Biochemist: What is the target, and where does the binder sit?

Structural biologist: It is a bacterial protein with a CDGSH-type iron-binding zinc finger domain. An 84-residue minibinder lies across its strands and neighboring loops.

Biochemist: The target sequence is MAKIQVKDNGSLFISGDFEIVDAEGNTFQTKKVCSLCRCGFSANKPFCDGSHKGKFQDACRAQPSS

The starting binder is GREITLDGRTFEVNIKFYGGERVSVVAAMIVRDGNREYPMLIFLYKDGDVEVDSESSYIERFYERLLRRNYRRLLRKFLEILNQ

This is the structural model for those sequences.
Amino acid sequence: MAKIQVKDNGSLFISGDFEIVDAEGNTFQTKKVCSLCRCGFSANKPFCDGSHKGKFQDACRAQPSS
Amino acid sequence: GREITLDGRTFEVNIKFYGGERVSVVAAMIVRDGNREYPMLIFLYKDGDVEVDSESSYIERFYERLLRRNYRRLLRKFLEILNQ
């Protein structure tokens, strides 16, 4: 199962069993983990390149159940 | 990927990106500790800072410290990999 962790002020970190697929169905080459751009500034989209540092502030929290 | 050793620990390294505006290198690294593997993503910044993304905050903080204190050595090893 894939797990996606939303890092504070940073990327979407993906671990577990996953594939990253483009709009034409082609699979990106990844290792056991990857980080996806959340800030929109990466020069290596869809992957995070560290551009979030000092430029992106977001502490996303899921709503609790009930 | 290439193996490097820092502080008596062995890491398997796959460089994902280099030469950004603020980041020197982004690498996927796997550290083995006994029969466990800790896969992580490393962001090596031009200002000497290091960020680590992993499943565990403890692993992130531990390796951020270890890699920061070894910053110049780590950068040199990454540059050696890139020059091959």
């Amino acid at each position: 199962m894939a797990k996606i962790q939303v890092k504070d002020n940073g990327s979407l970190f993906i671990s577990g069993d996953f594939e990253i697929v483009d709009a034409e169905g082609n699979t990106f080459q990844t290792k056991k983990v990857c980080s996806l751009c959340r800030c929109g500034f990466s020069a290596n989209k869809p992957f995070c390149d560290g551009s979030h540092k000092g430029k992106f502030q977001d502490a996303c929290r899921a709503q609790p159940s009930s | 990927g290439r193996e490097i050793t820092l502080d008596g620990r062995t890491f398997e390294v796959n460089i994902k990106f280099y030469g950004g505006e603020r980041v020197s290198v982004v690498a996927a690294m796997i550290v083995r500790d006994g029969n466990r593997e800790y896969p992580m993503l490393i962001f090596l910044y031009k200002d000497g800072d290091v960020e680590v993304d992993s499943e565990s905050s403890y692993i992130e903080r531990f390796y951020e410290r270890l890699l920061r204190r070894n910053y110049r050595r780590l950068l040199r090893k990454f540059l050696e990999i890139l020059n091959q």

How are replacements judged?

Structural biologist: All structures and binding changes here are computed, with none measured in the lab. Each mutant is compared with the parent, the best design so far. Replacements are in the binder, and the partners they touch are the target's.

Biochemist: What happens with Glu37Lys and Met40Asp?

Structural biologist: Glu37 forms a salt bridge with Lys32, while Met40 grazes Val33. The modelled interaction is essentially unchanged, so the parent stays. Neither new residue holds a contact, but binder Tyr38 now meets Ser15, Gly16 and Lys32, perhaps compensating.

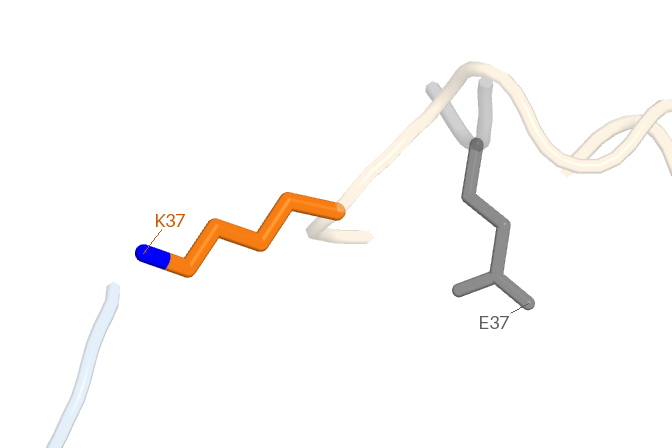
Glu37Lys, with the old side chain gray and the new orange; target residues, blue in these close-ups, are too distant to appear here. These views use one predicted model apiece and draw its polar contacts as dashes; only those that persist from model to model count as bonds in the text.

Biochemist: And Glu55Asp with Glu60Val?

Structural biologist: Glu55 hydrogen-bonds to Ser15 and, through its backbone, Gln5; Glu60 pairs with Lys7. The mutant is predicted to destabilize the complex. Asp55 only brushes the target and Val60 loses the salt bridge, so shorter reach and lost charge may both matter.

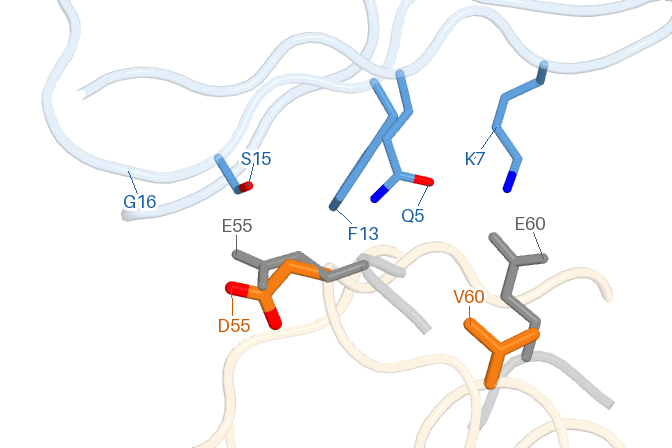
Glu55Asp and Glu60Val beside target Gln5, Lys7, Phe13 and Ser15.

Biochemist: What about Leu41His with Glu55Asn?

Structural biologist: Leu41 rests against Cys34 and Ser35, and Glu55 links to Gln5 and Ser15. The modelled interface deteriorates. His41 hydrogen-bonds to Ser35 and touches Phe13 but leaves Cys34; Asn55 keeps only Ser15. A polar ring may suit this spot less than leucine, though either replacement could be responsible.

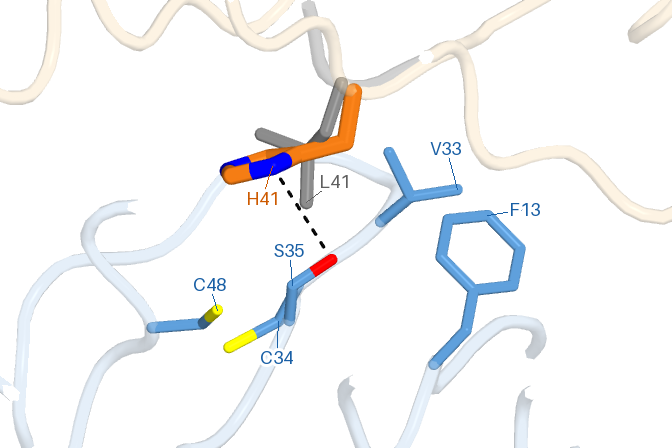
Leu41His near target Phe13, Cys34 and Ser35.

Biochemist: How do Asn14Trp, Pro39Trp and Ser54Thr fare?

Structural biologist: Asn14 touches Lys31, Pro39 touches Val33, and Ser54's backbone bonds to Lys7. The calculation shows no clear preference, and the parent stands. Trp14 stays on Lys31, Trp39 spans Lys31 to Val33, and Thr54's backbone bonds to Gln5 instead. Extra packing may offset the loss of binder Glu37's salt bridge and binder Asp53's hydrogen bonds.

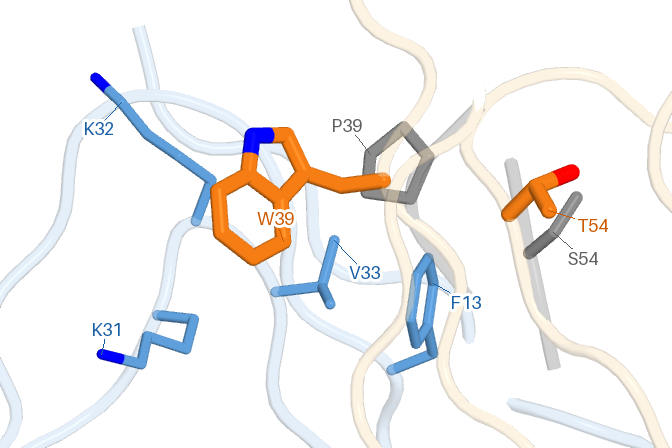
Pro39Trp and Ser54Thr with target Phe13, Lys31, Lys32 and Val33.

Biochemist: What of Gly20Pro, Phe43Tyr and Asp53Glu?

Structural biologist: Gly20 has no lasting contact, and Phe43 covers Cys48, Asp49 and Gly50. Asp53 hydrogen-bonds to Ser11 and Ser35 while lying against Phe13. This mutant is predicted to bind more tightly and becomes the parent. Tyr43 and Glu53 keep those partners, Pro20 meets Asp49, and binder Val23 reaches Gly50. Proline may stiffen its loop, but the credit cannot be divided.

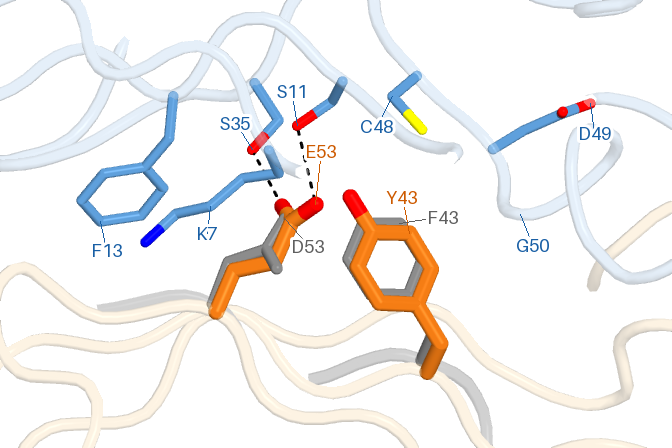
Asp53Glu and Phe43Tyr with target Ser11, Phe13, Ser35 and Cys48 to Gly50.

Biochemist: And Tyr43Leu with Ser54Gly?

Structural biologist: Tyr43 lies over Cys48 to Gly50, and Ser54 makes the backbone bond to Lys7. The modelled interaction gets weaker. Gly54 preserves that bond, but Leu43 reaches only Gly50, and binder Leu41 and Tyr45 lose packing too. A broad ring probably covers this loop better, although glycine's flexibility could contribute.

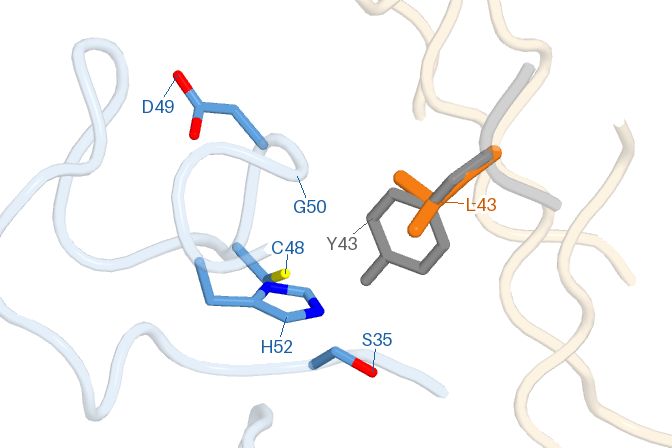
Tyr43Leu beside target Cys48, Asp49 and Gly50.

Biochemist: What do Pro20Asn, Glu53Trp and Glu55Ser do?

Structural biologist: Pro20 touches Asp49, Glu53 bonds to Ser11 and Ser35, and Glu55 contacts Gln5 and Ser15. The mutant is strongly disfavored by the calculation. Asn20 hydrogen-bonds to Asp49, while Ser55 leaves Ser15. Trp53 lies against Lys7, Gly10 and Phe13 without bonding to either serine, plausibly a major cost.

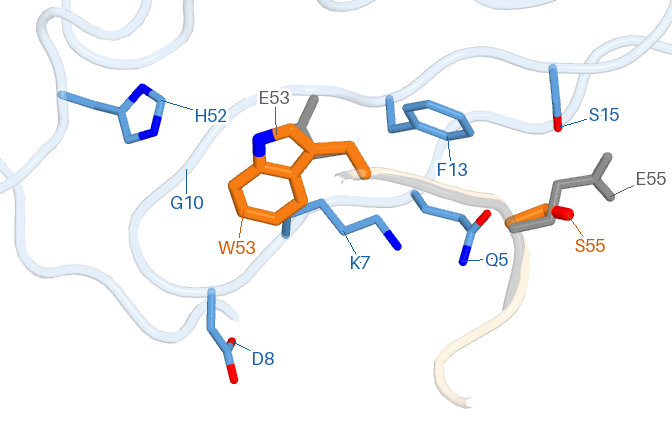
Glu53Trp and Glu55Ser near target Gln5, Lys7, Gly10, Phe13 and Ser15.

Biochemist: How about Phe17Tyr, Pro20Leu and Glu60Lys?

Structural biologist: Phe17 sits against Asn44 and Asp49, Pro20 against Asp49, and Glu60 pairs with Lys7. The modelled interface deteriorates sharply. The binder's placement is too uncertain to read contacts from, so repulsion between binder Lys60 and target Lys7 is only a guess.

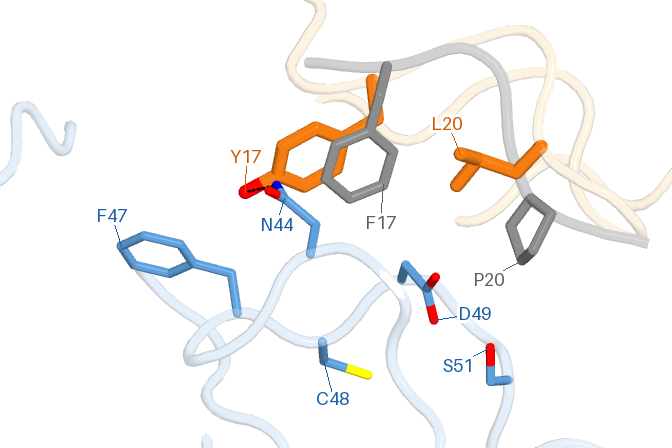
Phe17Tyr and Pro20Leu with target Asn44, Phe47 and Asp49.

Biochemist: What does Glu53Ser do alone?

Structural biologist: Glu53 bonds to Ser11 and Ser35 and touches Phe13. The mutant is predicted to bind more weakly. Ser53 retains only Phe13, suggesting that the carboxylate's hydrogen bonds matter and a short hydroxyl side chain cannot replace them.

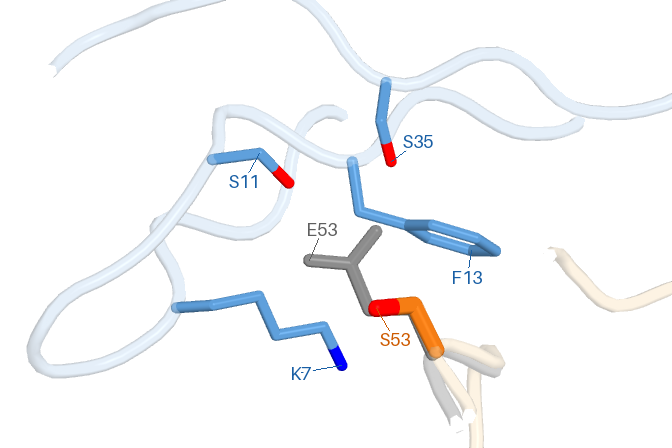
Glu53Ser with target Ser11, Phe13 and Ser35.

Biochemist: And Glu37Tyr?

Structural biologist: Glu37 has the salt bridge to Lys32. Predicted binding hardly moves, and the parent is retained. Tyr37 finds no stable partner, so that bridge seems dispensable, as solvent-exposed ion pairs often are.

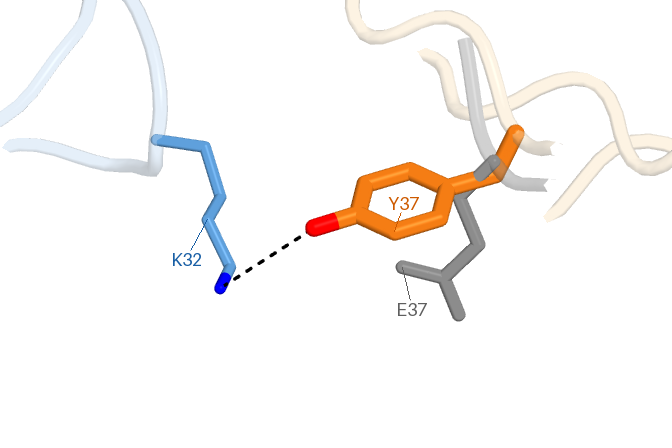
Glu37Tyr beside target Lys32.

Biochemist: What about Phe17Tyr with Glu53Phe?

Structural biologist: Phe17 contacts Asn44 and Asp49, while Glu53 links Ser11 and Ser35. The pair is predicted to destabilize the complex greatly. Tyr17 comes away from the target, and Phe53 meets Lys7, Phe13 and His52. Nonpolar packing apparently cannot substitute for the serine bonds, though Tyr17 may share the blame.

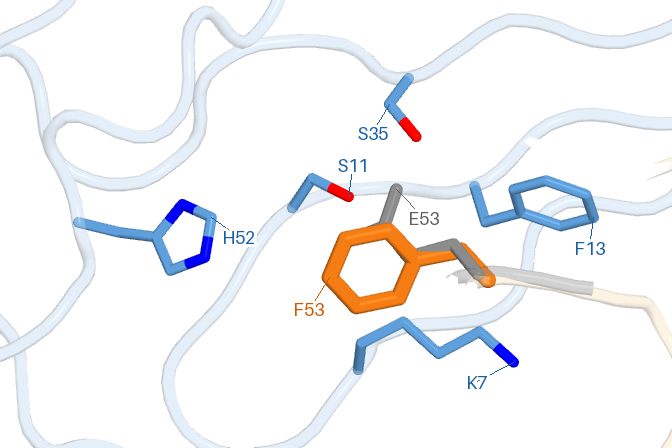
Glu53Phe among target Lys7, Ser11, Phe13, Ser35 and His52.

Biochemist: And Glu37Gln, Glu53Lys and Ser54Ala?

Structural biologist: Glu37 pairs with Lys32, Glu53 bonds to the serines, and Ser54's backbone holds Lys7. The modelled interaction gets much weaker. Gln37 skims Lys32 and Ala54 keeps the backbone bond. Lys53 is the likeliest cause, since it touches only Phe13 and brings positive charge near target Lys7.

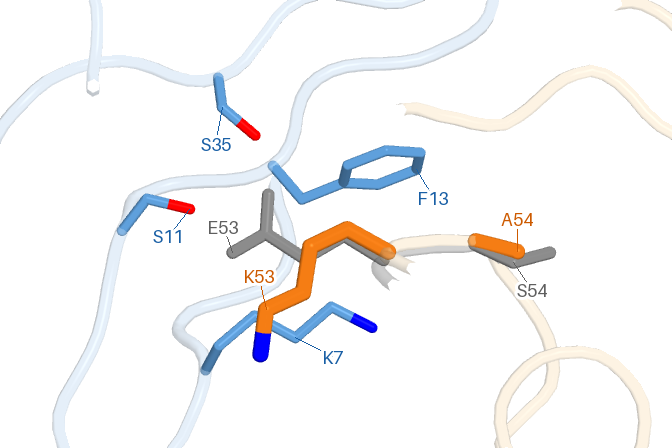
Glu53Lys and Ser54Ala near target Lys7, Ser11, Phe13 and Ser35.

Biochemist: What happens with Asn14His?

Structural biologist: Asn14 leans on Lys31. The modelled interface is about as good as before, so the parent stays. His14 makes the same contact, as tryptophan does, suggesting a tolerant position.

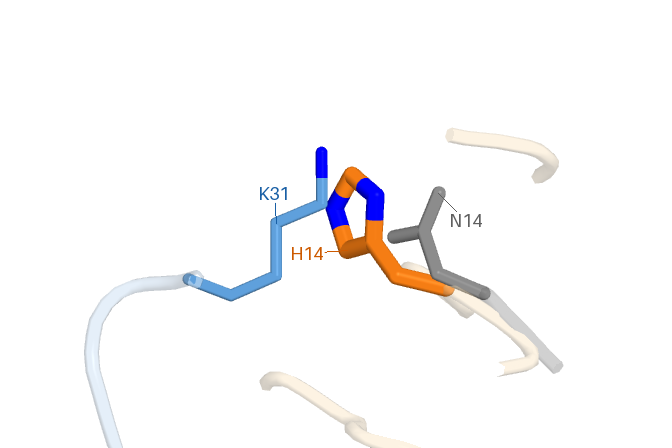
Asn14His beside target Lys31.

Biochemist: And Ala28Asn?

Structural biologist: Ala28, on the binder's third strand, also touches Lys31. The replacement is favored by the calculation and is carried forward. Asn28 keeps the same partner, so the contacts do not explain the gain.

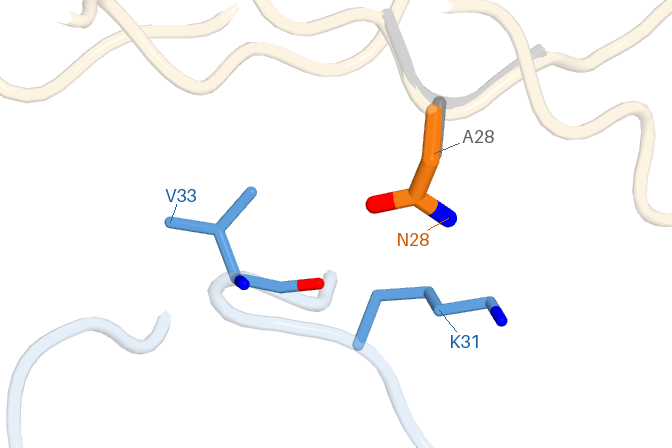
Ala28Asn beside target Lys31 and Val33.

Biochemist: How do Val23Ile and Glu53His fare?

Structural biologist: Val23 rests on Gly50, and Glu53 bonds to Ser11 and Ser35. The mutant is predicted to bind far more weakly. Ile23 adds contact with Asp49, while His53 lies against Lys7 and Phe13. The missing serine bonds are again the probable cost.

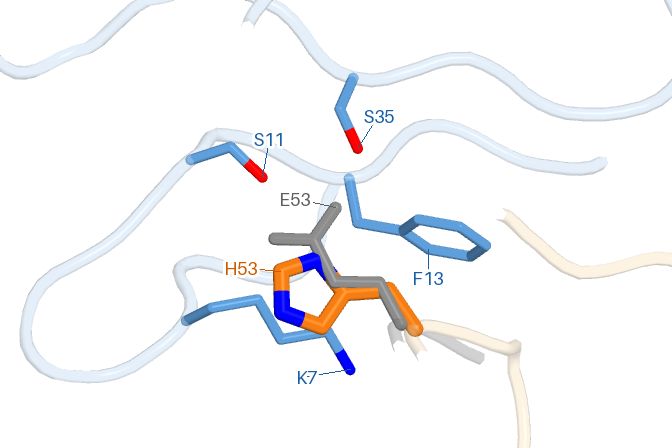
Glu53His with target Lys7, Ser11, Phe13 and Ser35.

Biochemist: What about Lys16Ala with Val26Tyr?

Structural biologist: Lys16 has no persistent partner, and Val26 touches Asp49. The pair is predicted to stabilize the complex, giving a new parent. Ala16 makes no contact, while Tyr26 keeps Asp49 and hydrogen-bonds to Asn44, apparently taking over from binder Phe17, which loses both. Binder Glu21 also pairs with Lys55, and binder Asn28 bonds to Val33's backbone. Tyrosine's reach may explain the gain, but its effect is not isolated.

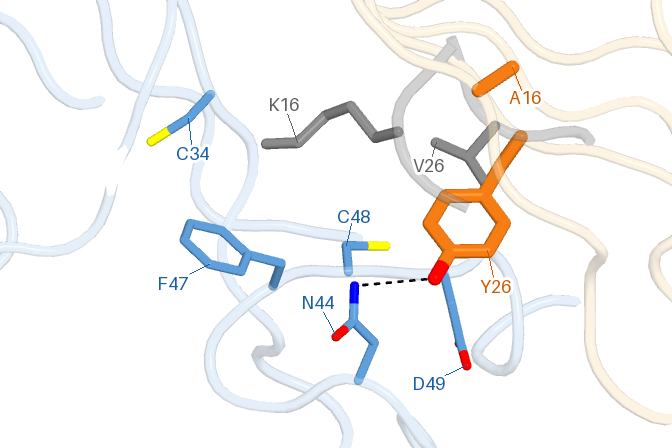
Val26Tyr and Lys16Ala with target Asn44, Phe47 and Asp49.

Biochemist: Which design is best overall?

Structural biologist: That last mutant, carrying Lys16Ala, Gly20Pro, Val26Tyr, Ala28Asn, Phe43Tyr and Asp53Glu. The calculation strongly favors it over the start and places its interface with confidence.

Its sequence is GREITLDGRTFEVNIAFYGPERVSVYANMIVRDGNREYPMLIYLYKDGDVEVESESSYIERFYERLLRRNYRRLLRKFLEILNQ

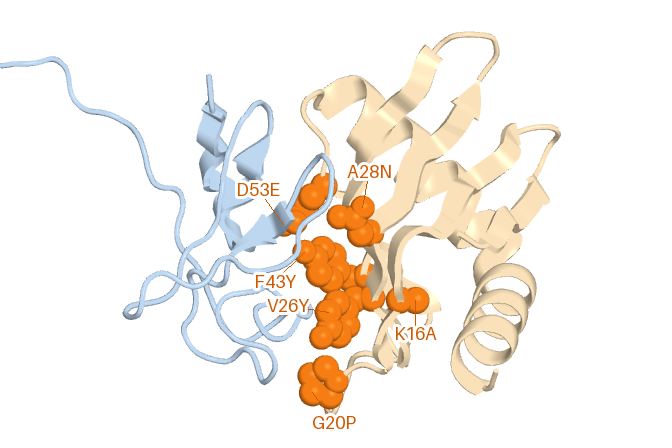
The final complex, with the target pale blue, the binder pale orange and side chains that differ from the start as orange spheres.

Biochemist: So what does this target want from a binder?

Structural biologist: Most clearly, the predictions favor a carboxylate at binder position 53, bonding to target Ser11 and Ser35. Around the target's Asn44 to Gly50 loop, they favor Tyr26, Pro20 and an aromatic ring at 43, though all were changed alongside other residues. Asn28 is favored beside target Lys31 and Val33.

More tentatively, they favor keeping binder Leu41 against Cys34, Glu55 near Gln5 and Ser15, and Glu60 opposite Lys7. Binder Tyr45, Asp49 and Glu51 contact the target's Gly50 to Lys53 stretch but are untested, while positions 14 and 37 look tolerant. The calculation argues against a smaller aliphatic side chain at 43 and, above all, against serine, lysine or an aromatic ring at 53.